The surface that this nanobody covered on TusC, a sulfurtransferase complex subunit from a Porticoccaceae bacterium, was mostly helical. It combined small alanines and larger nonpolar and aromatic side chains with a scattering of polar and charged groups.

Target sequence: MTNTTHSGGPEPTDTSPEKNILLLCRSAPYGGALARETLETALAAGAMGYSVSLLFLDEGVWQLLDNQKPIAIHTKNHQAMLGALPLYEVDKLFVERSSLTQRQLNKRDINPGVTVLDTTEIKGLFQSSDCILSF

Starting nanobody: QVQLQESGGGLVQAGGSLRLSCAGSGRISSDSIMAWFRQAPGKEREFVSSIFMDDGLAVYRDSVKGRFTIARDNAANAVYLQMNSLKPEDTAVYYCAAHLFEDNKTYWGQGTQVTVSS

Computed backbone of the complex, before any changes:
Amino acid sequence: MTNTTHSGGPEPTDTSPEKNILLLCRSAPYGGALARETLETALAAGAMGYSVSLLFLDEGVWQLLDNQKPIAIHTKNHQAMLGALPLYEVDKLFVERSSLTQRQLNKRDINPGVTVLDTTEIKGLFQSSDCILSF
Amino acid sequence: QVQLQESGGGLVQAGGSLRLSCAGSGRISSDSIMAWFRQAPGKEREFVSSIFMDDGLAVYRDSVKGRFTIARDNAANAVYLQMNSLKPEDTAVYYCAAHLFEDNKTYWGQGTQVTVSS
Repeated sequence: MTNTTHSGGPEPTDTSPEKNILLLCRSAPYGGALARETLETALAAGAMGYSVSLLFLDEGVWQLLDNQKPIAIHTKNHQAMLGALPLYEVDKLFVERSSLTQRQLNKRDINPGVTVLDTTEIKGLFQSSDCILSF
Repeated sequence: QVQLQESGGGLVQAGGSLRLSCAGSGRISSDSIMAWFRQAPGKEREFVSSIFMDDGLAVYRDSVKGRFTIARDNAANAVYLQMNSLKPEDTAVYYCAAHLFEDNKTYWGQGTQVTVSS
């Protein structure tokens, strides 16, 4: 490999940089197609070697509600499709704290595998991401 | 409850082919994803390929793209993995998985050994 070698550090083993992609999930989960599009985008990015993270904010926080609500079958299928993400090594799921509090939601109201982030942490997430896509 | 059974594993020389099968013993709705994973000794389980059971959309790990093909048979509650141009690094226990949207649960098979010799 013709990569630059750094004295005193581990040498690079390939020239393909690992890329971090952040998927912004801003929309309520009505219509069913949103979960499928999110899943397909995450899969395509993973297949291309990206490390994939999801951030839920604005109306997207409704995608994370616990299945105890008497909501239409569409929201149940949406959560089940997102539940497939760990199979594809997509397990970095985040939610904006202010989006939860503005809707009178808290950590107990959402799926337990999602990390709540404040503004400072979200800025760091954006800065560490090589590509950001919004839904 | 769904139980998955893999078959078709074995010993093959590098460059050879194998076809894995995974059959479900219970109901597997078209509202589901079926997938193959593999685990080599001392390594973590890794994704190989998946297929949406409703329309057949398939996804492949980059290292197997072009060599492996996943196919579904909804009538038989089954998926297949055709593995061509096998390499020693493909040696692993291969696991079938099904994620059923109805239950939001993932079911796993017991695994089948694939060994690719130099």

Residues are numbered sequentially along each chain, rather than by an antibody scheme, and CDR1, CDR2 and CDR3 are the nanobody's variable loops. Each mutant was made from the running best, initially the starting design, and compared with it. All structures and binding effects were computed, and only experiments could confirm them.

## Mutant 1: Phe52Tyr

Phe52Tyr, in the binder's CDR2, gave a poorer predicted binder than the starting design. The mutation kept the aromatic ring and added a hydroxyl able to form hydrogen bonds. Neither design could be placed reliably on the target, so no contact could explain the difference.

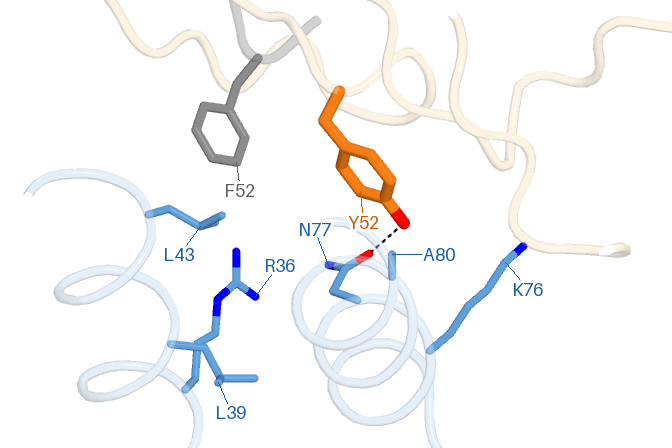
Phe52Tyr is shown with the old side chain in gray, the new one in orange, and target Arg36, Leu39, Leu43, Lys76, Asn77 and Ala80 in blue. The close-ups each come from a single predicted structure, whose polar contacts are dashed; the text counts only contacts that most of the models share.

## Mutant 2: Phe52Leu

Phe52Leu was predicted to be damaging. Leucine preserved the nonpolar character of this CDR2 position but replaced a flat ring with a smaller, branched group. The nanobody's placement remained uncertain.

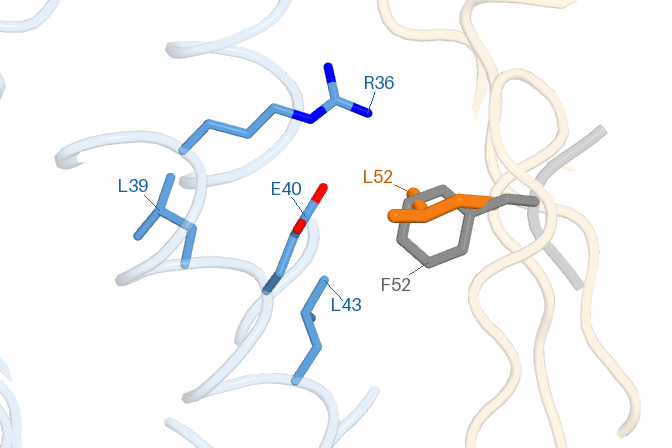
Phe52Leu is shown with target Arg36, Leu39, Glu40 and Leu43.

## Mutant 3: Phe52Glu

With Phe52Glu, the nanobody was a poorer predicted binder. A carboxylate is much more costly to remove from water than a phenyl ring, although without a dependable model of the complex this was only a possible reason.

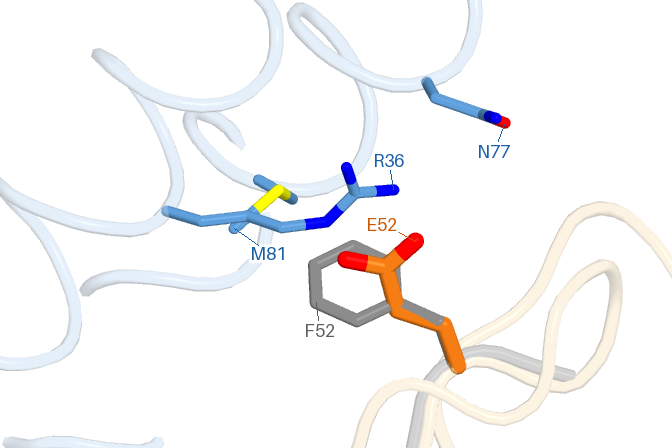
Phe52Glu is shown with target Arg36, Asn77 and Met81, with the old binder overlaid on the new pose.

## Mutant 4: Asp55Val

Asp55Val, further along CDR2, was predicted to be damaging. It exchanged a negative charge for a branched hydrocarbon that could form no side-chain hydrogen bonds. Target partners could not be assigned to either residue.

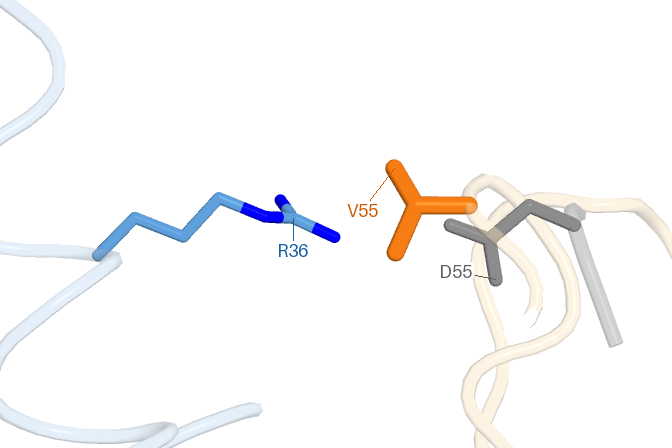
Asp55Val is shown with target Arg36.

## Mutant 5: Phe52Asp/Leu57Glu

The Phe52Asp/Leu57Glu mutant was a poorer predicted binder. Both mutations turned hydrophobic CDR2 side chains into acids. Their effects could not be separated, and the model was too uncertain to show what either acid faced.

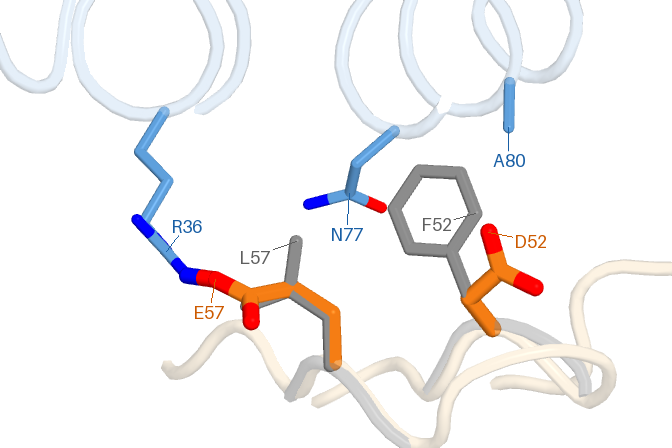
Phe52Asp/Leu57Glu is shown with target Arg36, Asn77 and Ala80, with the old binder overlaid on the new pose.

## Mutant 6: Ile33Leu/Phe101Leu

Ile33Leu/Phe101Leu was predicted to be damaging. The first mutation moved a side-chain branch in CDR1, and the second removed an aromatic ring from CDR3. Both changed shape while conserving hydrophobicity, but no trustworthy interface emerged to explain the result.

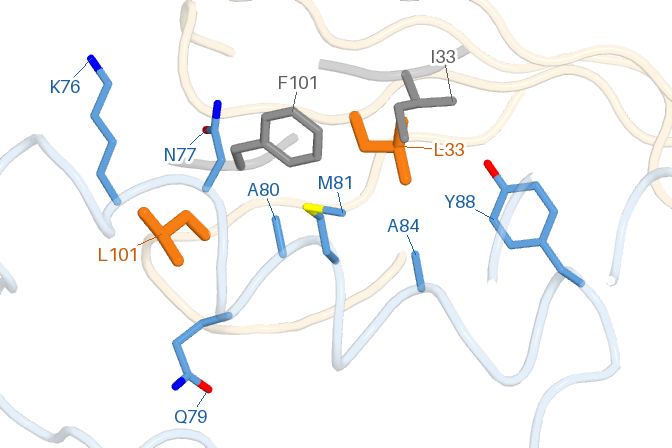
Ile33Leu/Phe101Leu is shown with target residues including Asn77, Ala80, Met81, Ala84 and Tyr88.

## Mutant 7: Ser50Tyr

Ser50Tyr, at the beginning of CDR2, made a poorer predicted binder. Tyrosine retained a hydroxyl but carried it on a much bulkier side chain. How the nanobody sat on the target was still unresolved.

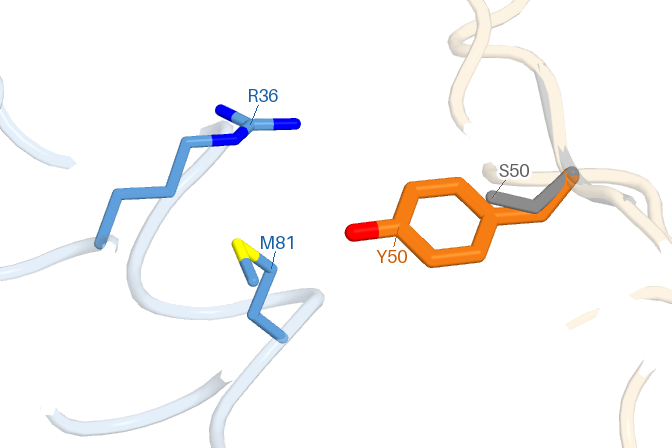
Ser50Tyr is shown with target Arg36 and Met81, with the old binder overlaid on the new pose.

## Mutant 8: Ser50Trp/Asn104Ile

Ser50Trp/Asn104Ile was predicted to be damaging, leaving the starting design as the running best. Small polar residues in CDR2 and CDR3 gave way to more hydrophobic ones, with no reliable contacts to interpret. Taken with Ser50Tyr, this suggested that large rings did not suit binder position 50, though Asn104Ile could also have been responsible.

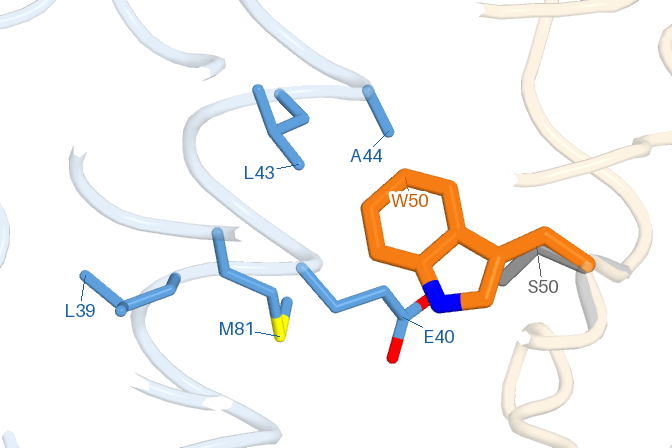
Ser50Trp is shown with target Leu39, Glu40, Leu43, Ala44 and Met81, with the old binder overlaid on the new pose.

## Mutant 9: Ser50Pro

Ser50Pro made a far better predicted binder and became the running best. The nanobody now took up a well-defined position, with its Pro50 resting against target Tyr88.

Proline offers a compact, nonpolar ring that pairs well with aromatic side chains, and it also restricts the backbone. Either property might have helped to seat CDR2, whereas serine offered little nonpolar surface and tyrosine and tryptophan may have been too large.

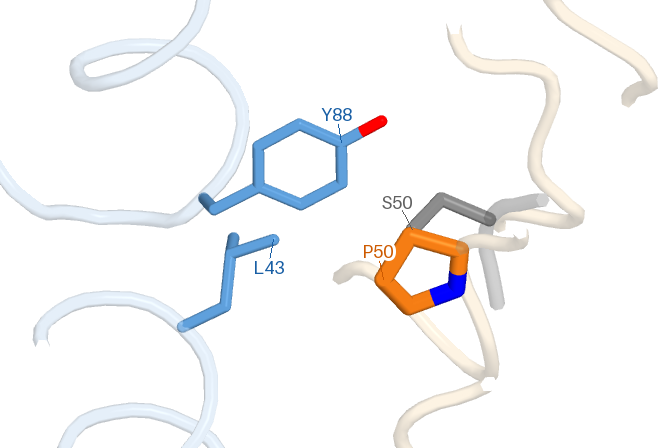
Ser50Pro is shown with target Leu43 and Tyr88.

## Mutant 10: Phe52Met/Asp55Ile

Phe52Met/Asp55Ile was predicted to be severely damaging to the Pro50 design. In CDR2, Phe52 had lain against target Arg36, Leu39, Glu40 and Leu43, whereas the flexible methionine met Glu40 and Met81. Binder Asp55 had formed a salt bridge with target Arg36, but isoleucine only grazed Glu40. A hydrogen bond between the backbones of binder Asp62 and target Ala47 also disappeared.

Losing either the aromatic packing or the charge pair could have been costly, and the double mutant did not distinguish them.

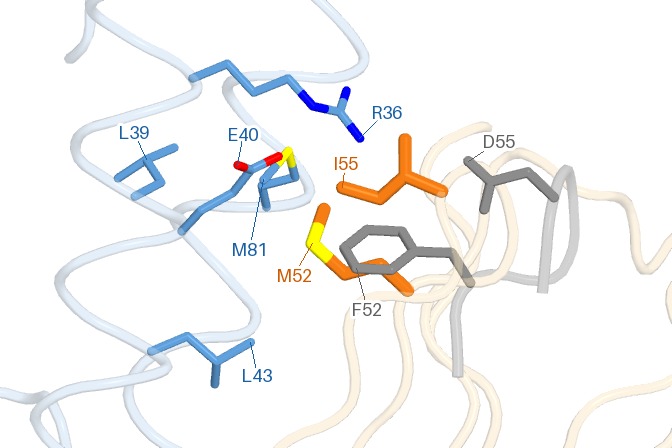
Phe52Met/Asp55Ile is shown with target Arg36, Leu39, Glu40, Leu43 and Met81.

## Mutant 11: Ala58Leu/His99Tyr

Ala58Leu/His99Tyr yielded a far poorer predicted binder, which could no longer be placed with confidence. Ala58 in CDR2 had made no consistent target contact. His99 in CDR3 had hydrogen-bonded to the backbone of target Ala80 and packed against Ala84.

The longer tyrosine may have been unable to reproduce that geometry so close to the helix. This made His99Tyr the likelier cause, although it was not tested alone.

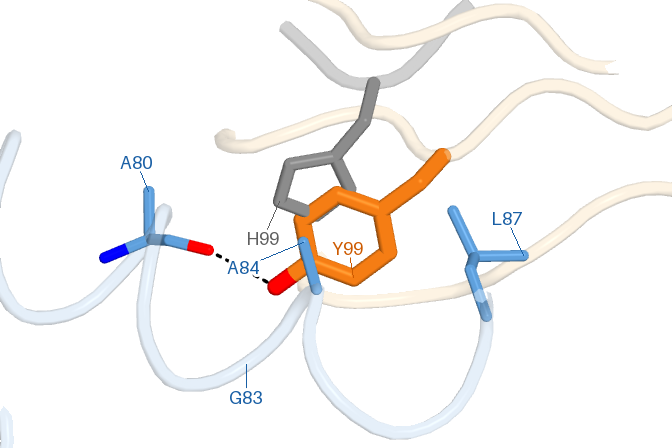
His99Tyr is shown with target Ala80, Gly83, Ala84 and Leu87.

## Mutant 12: Asp55Glu/Asn104Phe

Asp55Glu/Asn104Phe was predicted to be tolerated, with essentially no net change, and was not carried forward. Lengthening the CDR2 acid removed its salt bridge to target Arg36 and left it near the like charge of Glu40. In CDR3, Asn104 had packed against target Ala80, while phenylalanine reached Lys76 and Gln79 as well.

Elsewhere, binder Ile33 traded target Tyr88 for Leu39, and binder Phe101 gained target Arg36 and Leu39. Binder Asp31 lost its hydrogen bond to target Asn77, and binder Phe47 left target Ala47. Added packing may have offset poorer electrostatics, so neither mutation could be assumed neutral alone.

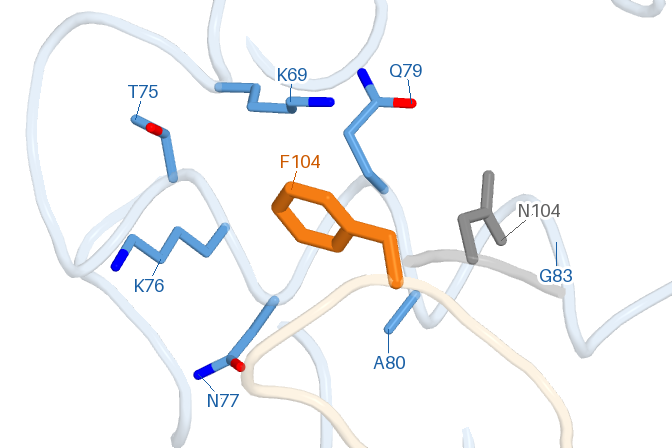
Asn104Phe is shown with target residues including Lys76, Asn77, Gln79, Ala80 and Gly83.

## Mutant 13: Leu57Phe/Glu102Tyr

Leu57Phe/Glu102Tyr was predicted to be advantageous, and both mutations joined Pro50 in the running best. In CDR2, Phe57 lay against target Glu40, as leucine had. In CDR3, Glu102 had only brushed target Lys76 and Asn77, and tyrosine found no lasting partner.

Binder Val59 gained packing against target Ala44 and Ala47. However, binder Asp55 came near the negative charge of target Glu40, binder Ile33 lost target Tyr88, and binder Phe52 lost target Leu39 and Glu40. CDR2 may have settled more favorably along the helix, but these mixed changes did not clearly explain the gain or assign it to either mutation.

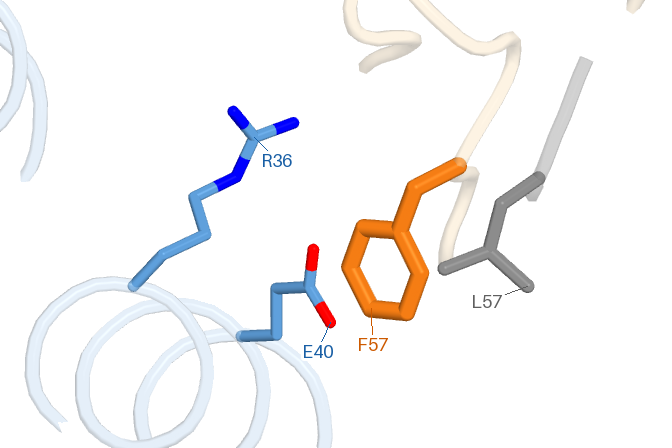
Leu57Phe is shown with target Arg36 and Glu40.

## Mutant 14: Asp55Asn/Phe57Tyr/Ala58Leu

The CDR2 mutant Asp55Asn/Phe57Tyr/Ala58Leu was a better predicted binder and became the running best. Binder Asp55 had paired with target Arg36 while sitting close to the negative Glu40, whereas neutral Asn55 hydrogen-bonded to both. Binder Tyr57 kept the packing against target Glu40 and added a hydrogen bond to its backbone. Leu58, like the alanine before it, had no persistent target contact.

An amide can both donate and accept hydrogen bonds, which plausibly suited neighboring target charges of opposite sign. The tyrosine hydroxyl may also have helped, but the individual contributions were not isolated. The presence of Leu58 here strengthened the suspicion that His99Tyr had harmed mutant 11.

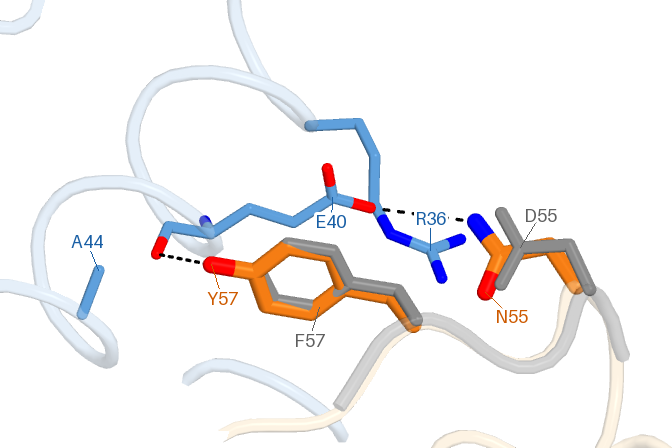
Asp55Asn/Phe57Tyr is shown with target Arg36, Glu40 and Ala44.

## Mutant 15: Val59Leu

Val59Leu, in CDR2, was predicted to be highly damaging. Valine had fitted against target Leu43, Ala44 and Ala47, and leucine lost Ala47. The hydrogen bonds from binder Asn55 and Tyr57 to target Glu40 vanished, while binder Phe52 exchanged target Met81 for Leu39 and Glu40.

The longer side chain probably displaced CDR2 from its close fit against the helix. A single added carbon was thus enough to disturb modelled contacts well beyond the mutated residue.

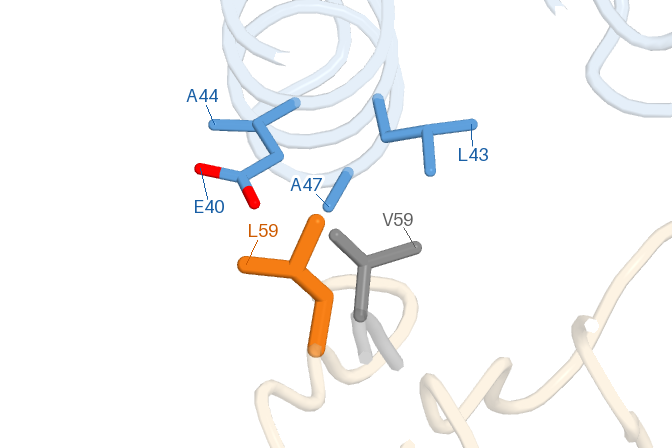
Val59Leu is shown with target Glu40, Leu43, Ala44 and Ala47.

## Mutant 16: Asp31Gln

Asp31Gln, in CDR1, gave a comparable predicted binder and was not retained. Aspartate had made only glancing contact with target Asn77, whereas the longer glutamine hydrogen-bonded to it. The new bond may have done little more than replace bonds to water.

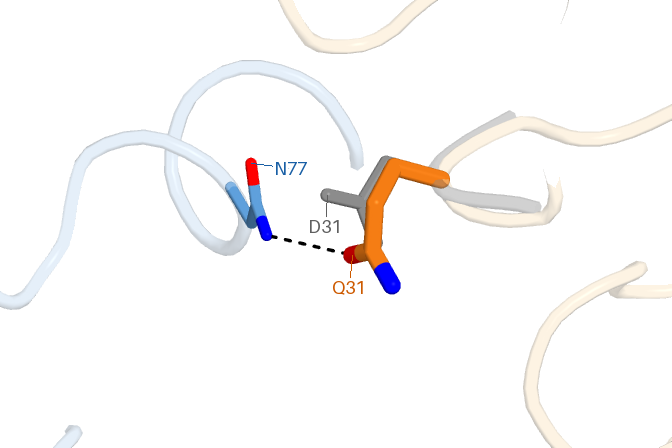
Asp31Gln is shown with target Asn77.

## Mutant 17: Asn55Phe/Asn104Tyr/Thr106Leu

With Asn55Phe/Asn104Tyr/Thr106Leu, the nanobody was a far poorer predicted binder and lost its well-defined placement. Asn55 in CDR2 had hydrogen-bonded to target Arg36 and Glu40, which a phenyl ring could not do. In CDR3, Asn104 and Thr106 had rested against target Ala80 and Leu87, respectively.

Lost polar bonds or added bulk could have been responsible. Phenylalanine at binder position 104 had been tolerated within mutant 12, so a ring there was not necessarily the problem.

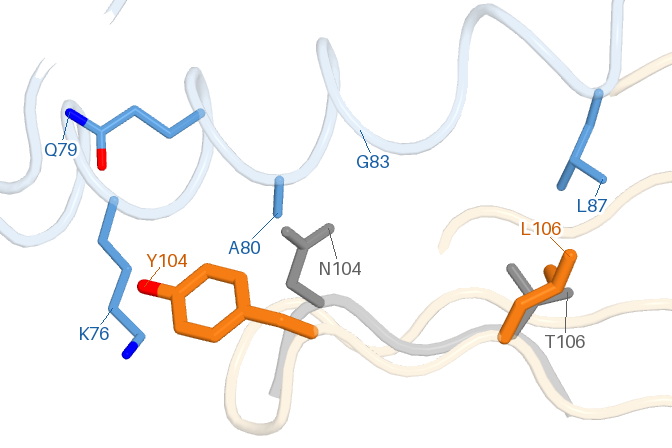
Asn104Tyr/Thr106Leu is shown with target Lys76, Gln79, Ala80, Gly83 and Leu87, with the mutant overlaid on the earlier design's pose.

## What the predictions favored

The overall best was mutant 14, a far better predicted binder than the start, with a confidently modelled interface. Relative to the starting design, it carried Ser50Pro/Asp55Asn/Leu57Tyr/Ala58Leu/Glu102Tyr.

Final nanobody: QVQLQESGGGLVQAGGSLRLSCAGSGRISSDSIMAWFRQAPGKEREFVSPIFMDNGYLVYRDSVKGRFTIARDNAANAVYLQMNSLKPEDTAVYYCAAHLFYDNKTYWGQGTQVTVSS

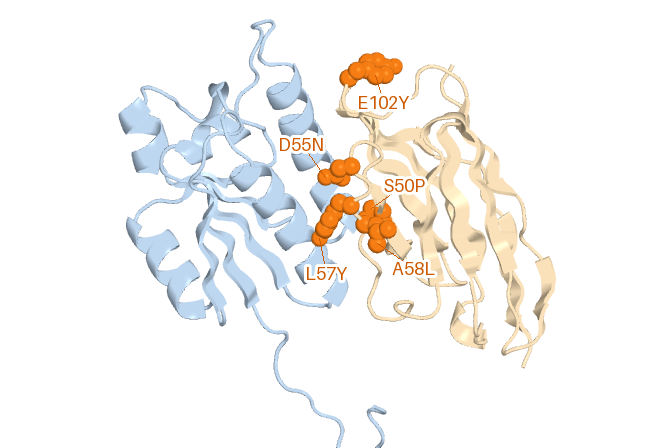
The whole final complex is shown with the target in pale blue, the binder in pale orange, and side chains that differ from the start as orange spheres.

Around target Tyr88, the predictions favored a compact proline at binder position 50, the only mutation shown to help on its own, alongside binder Ala35 and the framework rings Phe37 and Phe47. Binder Phe52 supplied aromatic packing against target Arg36, Leu43 and Met81, and the short Val59 fitted target Leu43, Ala44 and Ala47. Facing target Arg36 and Glu40, the favored binder combination was an acid at 54 for a salt bridge to the arginine, a neutral amide at 55 and a tyrosine at 57.

In CDR3, His99 bonded to the backbone of target Ala80, Phe101 covered target Asn77, Ala80 and Met81, and the small Asn104 and Thr106 met target Ala80 and Leu87. The final model also showed a backbone hydrogen bond between binder Tyr102 and target Lys76. From the framework, Arg61 paired with target Glu89 and Asp62 bonded backbone to backbone with target Ala47, although neither was varied.

The predictions argued against large rings at binder position 50, replacing Phe52 and lengthening Val59. Less directly, they disfavored hydrophobic residues at 55 and a tyrosine in place of His99. Overall, they favored closely sized nonpolar side chains against the helices, with hydrogen-bonding groups where the target's opposite charges lay side by side.